A histidine on a β-strand, with acidic residues on one side and a stretch of nonpolar side chains nearby, marked the binding site on the target, a BFN domain-containing protein from Actinomycetes. The binder was a helical miniprotein of 65 residues. Every structure and effect described here came from computer modelling of the interface, and none was measured.

Target sequence, possibly one domain of the protein: MPSYVGRVGDDGGLVQVEVVGVRQHLADDEIVVLLLDPESELLVPILIGATEASAIASAQAGIVPPRPMTHDLLRDVLVATGSGLTRVEITRLQDGVFHAELVLSTGPRVDSRASDAIALALRFGCPVMCAAEVVAVAGVEVRATPTEQDLERFRRFLDVVTPEDFGTGQEPDDGPPGRPSTSG

Starting binder: SRMKEQLDEALDRVEEMLENGASKEEAADYGFEEFLFGGAKSDDPPELAKKILREFFKKLLEILQ

Here is the predicted structure of the unmutated complex.
Amino acid sequence: MPSYVGRVGDDGGLVQVEVVGVRQHLADDEIVVLLLDPESELLVPILIGATEASAIASAQAGIVPPRPMTHDLLRDVLVATGSGLTRVEITRLQDGVFHAELVLSTGPRVDSRASDAIALALRFGCPVMCAAEVVAVAGVEVRATPTEQDLERFRRFLDVVTPEDFGTGQEPDDGPPGRPSTSG
Amino acid sequence: SRMKEQLDEALDRVEEMLENGASKEEAADYGFEEFLFGGAKSDDPPELAKKILREFFKKLLEILQ
């Protein structure tokens, strides 16, 4: 694994974000992946498709499917051809679209949807970087008062998602029942 | 804006849920969901969208107290 400690400031405009998880909107089935900049506590929601949401959620849950799904296969192809993933970068938000790049260990940069970049980064265990200007433009503040207890309630709400919530045809395993949900 | 109208309606819904006996946890989950998806779906200029979301979040937390 390459050491990345200390490079964020040298890139001048990138911050490392935490992939919090995915949430599905009950009213209309839209899905977001949530990225957190821990320094600014800005939360970046990115609309994604159900297939990508399942790929992200299963990677975070540590689920290894019996047959490789698309993002597992893509990782396997990269490894088989002698490459890896150093990091992914969400580089700009333009016309409502989050642009991302895969930074391969062999040097090339590959254009990607943000959702696919995140799903791959989770499988490789590499950093997800986001342009500070994207965080500033798209990020929403979650530190609002009146109490820290209310902010902690919101953060606990963000932490609970399972792959089963997205109905992608993954065969059941005994994934943890980790959240209260009215649908599921 | 469309986002502001939708979020104002969501605040009304949170208050109705609590008045009708929903738990604070149920009302909070609904409200936080509308916060997240309101932000993700907004077509407003970013500065206006952030202002609307901040005011919504503040009001939501006040209601849940």

Each variant was made from the parent, meaning the best design up to that point, and compared with it. All replacements were in the binder.

## Variant 1: E34Q/K41Y

The double replacement E34Q/K41Y, in helix 2, was predicted to be damaging. In the parent, both residues hydrogen-bonded to target H25, and K41 also formed salt bridges with target D28 and E30. The variant could not be placed reliably on the target. Loss of the positive charge was a plausible cause, although E34Q may have contributed.

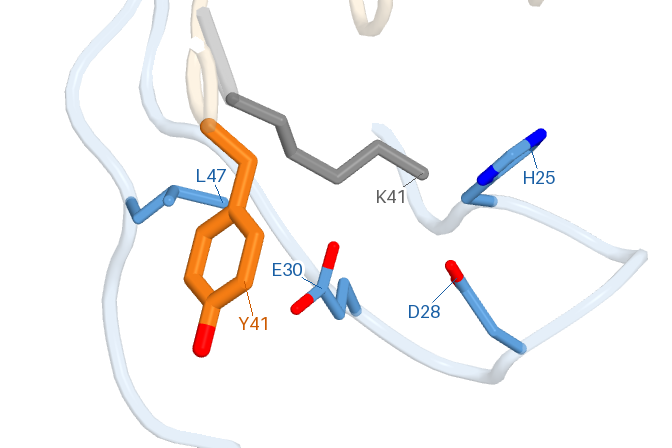
K41Y is overlaid on the parent's pose, with the old side chain in gray, the new one in orange and target H25, D28, E30 and L47 in blue. Here and below, any dashes link polar atoms that lie close in one sampled model; the text follows the consensus of the predictions, so the two can differ.

## Variant 2: K41F

With K41F alone, computed binding went down, and no dependable complex emerged. Phenylalanine could supply neither the lysine's hydrogen bond nor its salt bridges, which suggested that this acidic corner of the target preferred a charged partner to an aromatic ring.

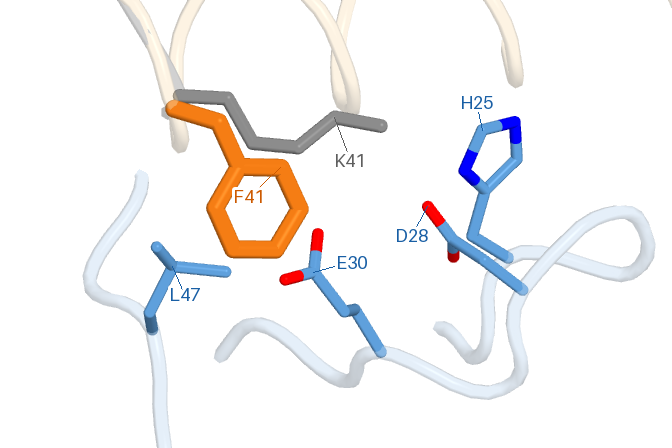
K41F is superimposed on the parent's pose beside target H25, D28, E30 and L47.

## Variant 3: G39L/L61I

G39L/L61I was predicted to be tolerated, with essentially no change in binding. In helix 2, G39 had only grazed target P45, whereas leucine rested against both P45 and V140. In helix 3, isoleucine kept the contacts of L61 with target P146 and D150. Binder K50 gained a hydrogen bond to the backbone of target V137, while binder F57 lost contact with target F154. Gains and losses may have cancelled, and the parent was retained.

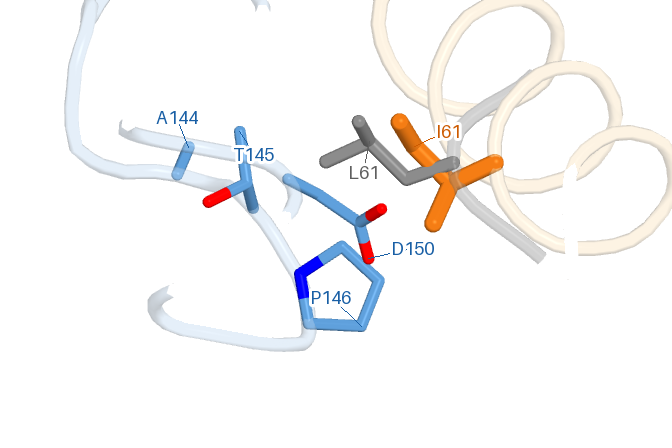
L61I is shown with target A144, T145, P146 and D150.

## Variant 4: L61E/E62K

The L61E/E62K variant was predicted to bind more weakly. L61 had lain against target P146 and D150, while its neighbor E62 had no consistent partner. The new complex was too uncertain to interpret, so the old contacts could not establish which replacement was responsible.

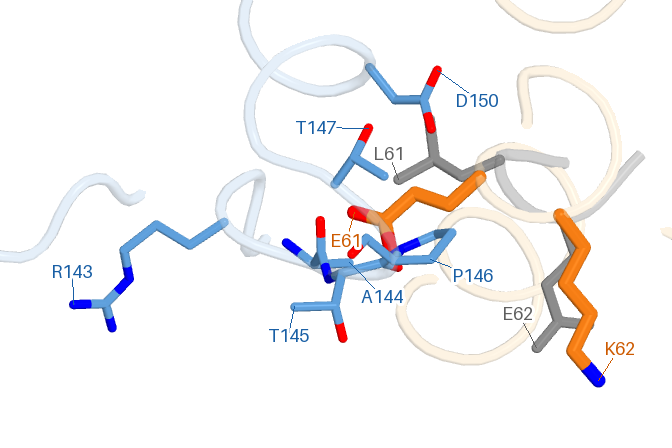
L61E/E62K is overlaid on the parent's pose near target R143, P146, T147 and D150.

## Variant 5: D29L/K50V

D29L/K50V was predicted to diminish binding. D29, in helix 2, had touched target F157. K50, in helix 3, had lain along target V137 and hydrogen-bonded to the backbone of target A136. A valine side chain could not make that bond, but with two changes and no trustworthy pose, this remained only a possible explanation.

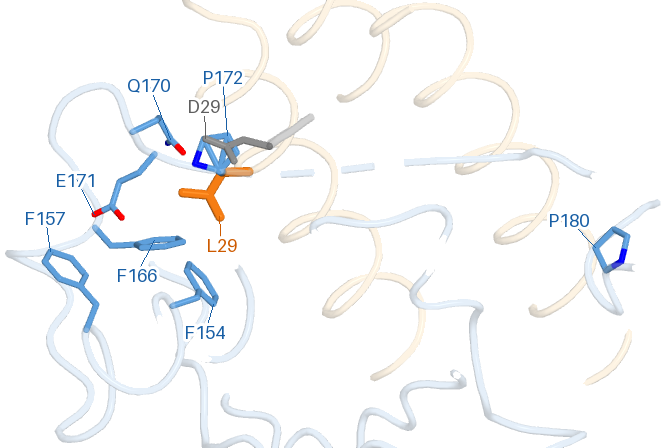
D29L is shown with target residues including F154, F157 and F166.

## Variant 6: L36I

L36I, in helix 2, was predicted to be advantageous. Leucine had contacted target L34 and F157, and isoleucine kept only L34, so the contacts did not explain the gain. Branching closer to the backbone may simply have fitted this nonpolar surface better. The variant became the parent.

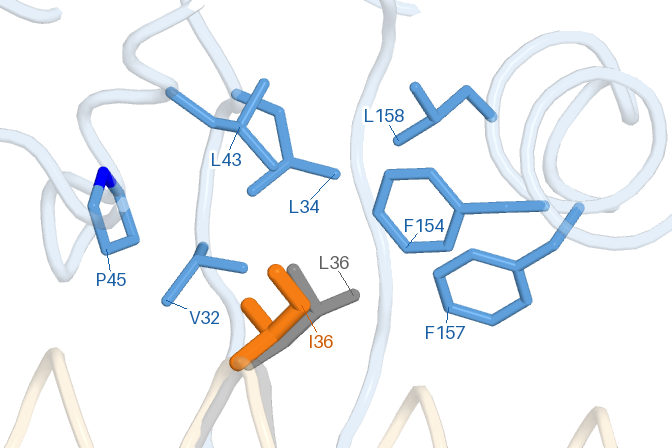
L36I is shown among target V32, L34, L43, P45 and F157.

## Variant 7: A28S/L64Y

Computed binding went down sharply with A28S/L64Y. A28, in helix 2, had sat against target R153, which L64 at the end of helix 3 only brushed. No reliable arrangement was found for the variant, and these modest contacts did not account for so large a loss.

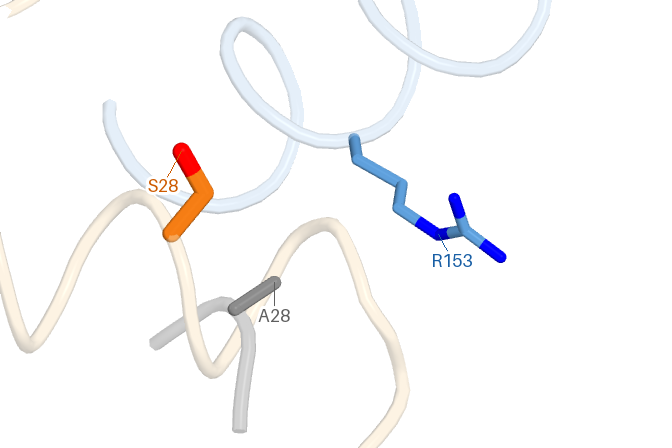
A28S is superimposed on the parent's pose next to target R153.

## Variant 8: G39R/L61D

G39R/L61D was predicted to boost binding. Where glycine had scarcely reached target V140, arginine lay across target P45, A138 and V140 and hydrogen-bonded to the backbone of V137. Its long aliphatic stem and polar tip appeared well suited to a nonpolar patch edged by exposed backbone. D61 gave up the leucine's packing and brought a like charge near target D150, and binder F57 lost contact with target F154. Arginine was therefore the likelier source of the gain, although no variant isolated it. Both replacements were carried forward.

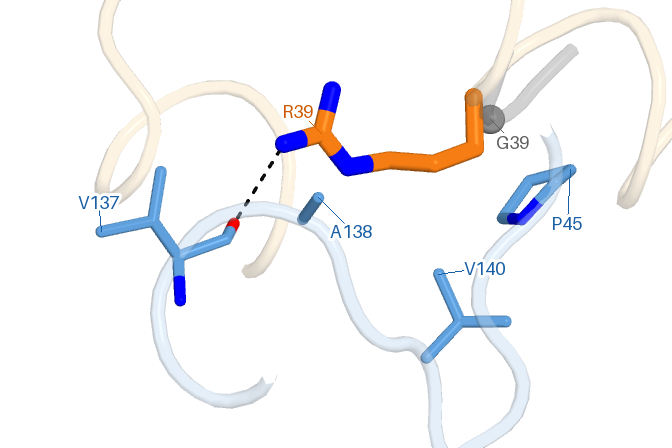
G39R is shown with target P45, V137, A138 and V140.

## Variant 9: F37Y

F37Y, in helix 2, was predicted to be severely damaging. The phenylalanine had nestled against the target strands carrying R23, Q24, H25, E30, I31 and V32. Tyrosine added hydrogen bonds to the target backbone at R23, Q24, H25 and E30, but no longer touched I31. Binder E33, E34 and I36 also lost their packing against target L26, H25 and L34, respectively. Accommodating the hydroxyl probably shifted the helix, at a cost the new hydrogen bonds did not repay.

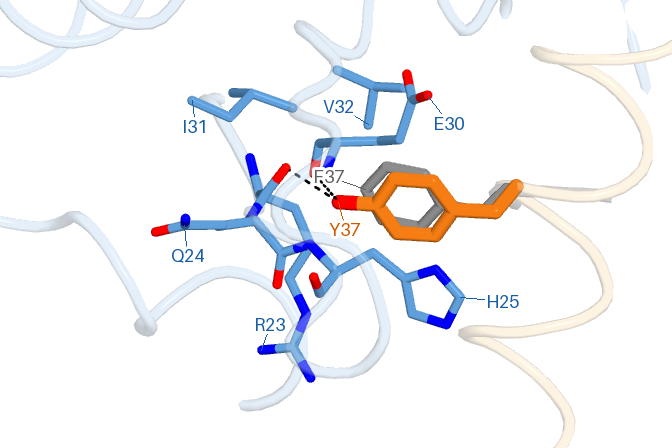
F37Y is shown with target R23, Q24, H25, E30, I31 and V32.

## Variant 10: R39Q/K41R

The R39Q/K41R variant was predicted to bind far more weakly. Glutamine still touched target P45 and V140 but no longer packed against A138, and its hydrogen bond moved from the backbone of V137 to that of A138. R41 preserved the lysine's polar bonds to target H25, D28 and E30, yet lost its packing against E30 and L47. Looser fit at either position could have been responsible; keeping the polar interactions was apparently not enough.

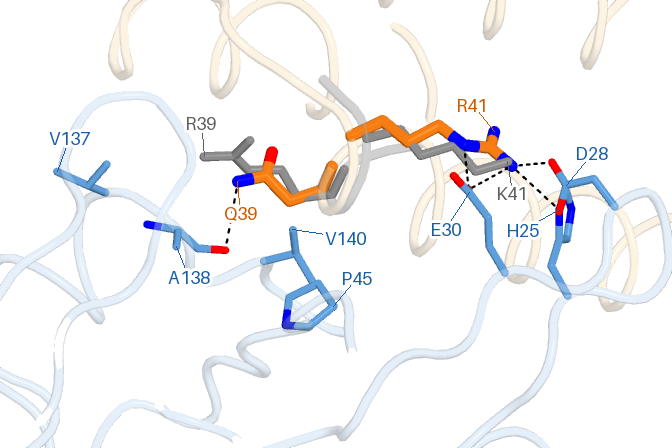
R39Q/K41R is shown with target H25, D28, E30, P45, V137, A138 and V140.

## Variant 11: F37Y/R39I

F37Y/R39I was predicted to diminish binding greatly, and the binder's position became uncertain. Isoleucine could not reproduce the arginine's hydrogen bond to the backbone of target V137. Because F37Y alone had already caused a large predicted loss, however, the effect of R39I could not be judged.

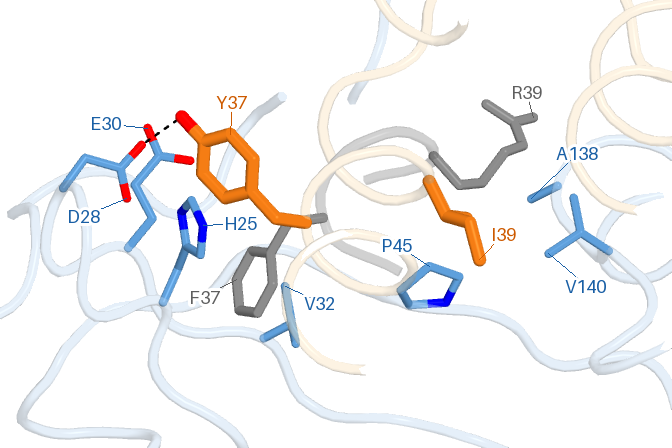
F37Y/R39I is shown near target H25, E30, V32, P45, A138 and V140.

## Variant 12: E33I/A40F

With E33I/A40F, both in helix 2, computed binding went down steeply. In the parent, E33 formed a salt bridge with target R23, hydrogen-bonded to the backbone of L26 and touched H25, L26 and F157. Binder A40 sat against target P45 and L47. The variant had no credible pose, but lost polar bonds or a ring crowded into the space of a methyl group could have explained the result.

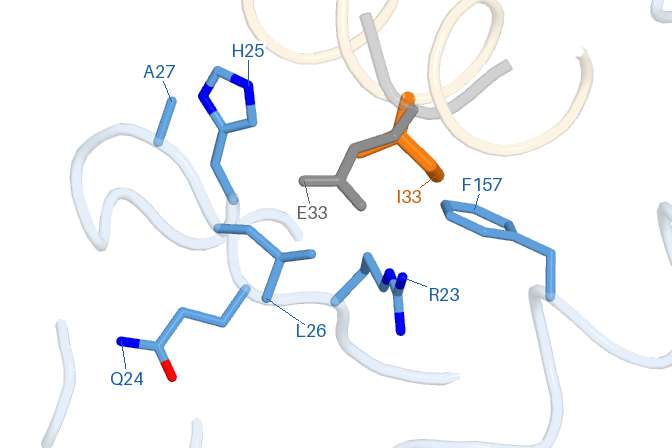
E33I is overlaid on the parent's pose near target R23, H25, L26 and F157.

## Variant 13: A28M/F35A

The A28M/F35A variant was predicted to bind much more tightly. Methionine lay against target R143, whereas A28 had touched R153. Further along helix 2, trimming F35 to alanine nearly removed its contact with target V140, but binder F32 now reached target L43, V140 and V142. Binder E33 lost its contacts with target L26 and F157. Removing one ring may have let its neighbor settle onto the nonpolar patch, although the methionine's share could not be separated. This variant became the parent.

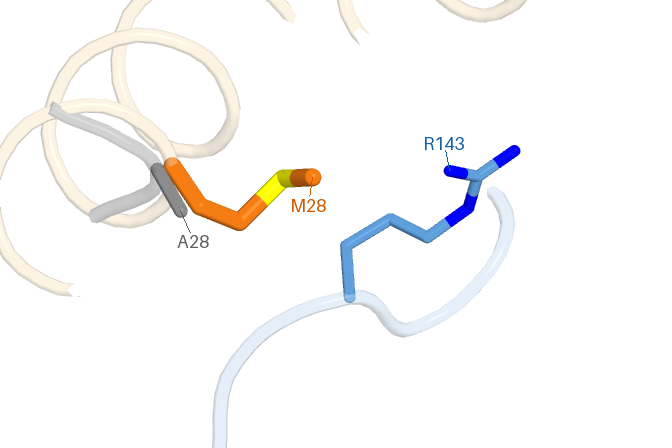
A28M is shown beside target R143, with the old binder overlaid on the new pose.

## Variant 14: F37D

F37D was predicted to be highly damaging and left no well-defined complex. The ring had covered target R23, Q24, H25, I31 and V32. Aspartate offered much less surface, and its charge was probably costly to bury there.

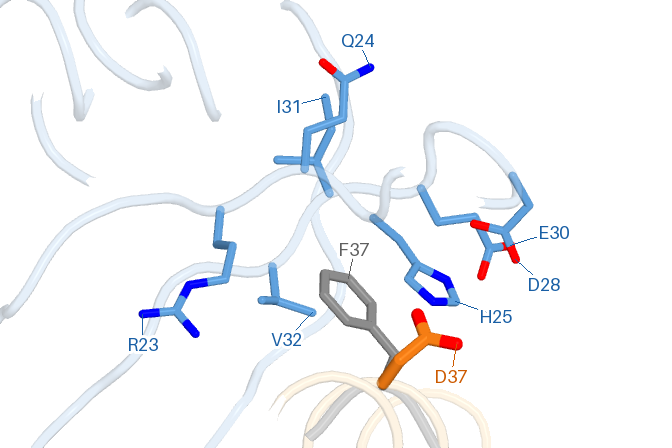
F37D is superimposed on the parent's pose among target R23, Q24, H25, D28, E30, I31 and V32.

## Variant 15: F32M/F37Y

Computed binding went down markedly with F32M/F37Y. Methionine kept the contacts of F32 with target V140, V142 and R143 but missed L43. Tyrosine again hydrogen-bonded to the target backbone at R23, Q24 and H25 while losing I31, and binder I36 lost contact with target V140. The resemblance to F37Y alone suggested that tyrosine could account for much of the loss. The parent was retained.

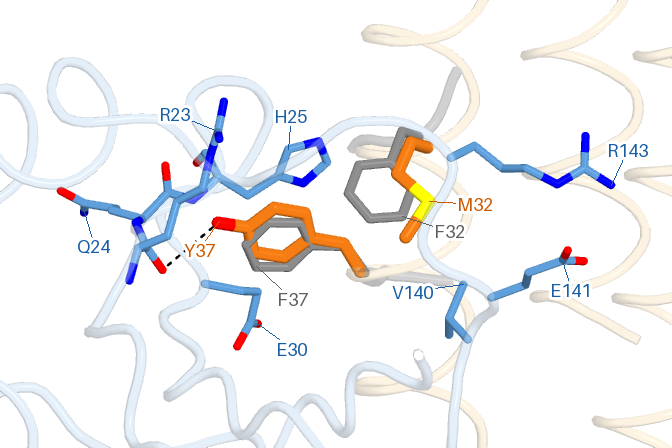
F32M/F37Y is shown with target R23, Q24, H25, E30, V140 and R143.

## What the predictions favored

The best design was variant 13, which carried A28M/F35A/L36I/G39R/L61D and was predicted to bind far more tightly than the start, with a confidently modelled interface.

Final binder: SRMKEQLDEALDRVEEMLENGASKEEAMDYGFEEAIFGRAKSDDPPELAKKILREFFKKLDEILQ

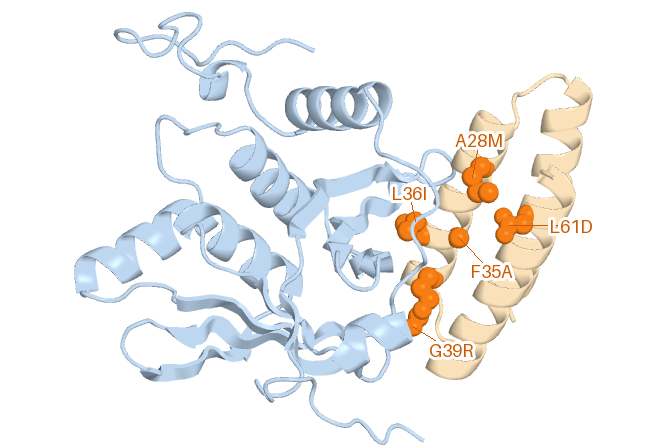
The final complex is shown with the target in pale blue, the binder in pale orange and the side chains that differ from the start as orange spheres.

Helix 2 carried most of the interface. Around target H25, the predictions favored phenylalanine at binder position 37 and lysine at 41, which paired with target D28 while its stem lay against E30 and L47. Binder E33 and E34 also contacted the histidine, and the small A40 fitted against target P45 and L47, although none of these three was varied alone.

On the target's nonpolar patch of L34, L43, P45 and V140, the favored binder combination was isoleucine at 36, phenylalanine at 32 with a small neighbor at 35, and arginine at 39 reaching the backbone of target V137. Binder M28 and F57 lay against target R143, with which D61 formed a salt bridge in the final model.

The predictions argued most clearly against tyrosine or aspartate at 37 and aromatic rings at 41. More generally, they disfavored gaining hydrogen bonds at the expense of close packing.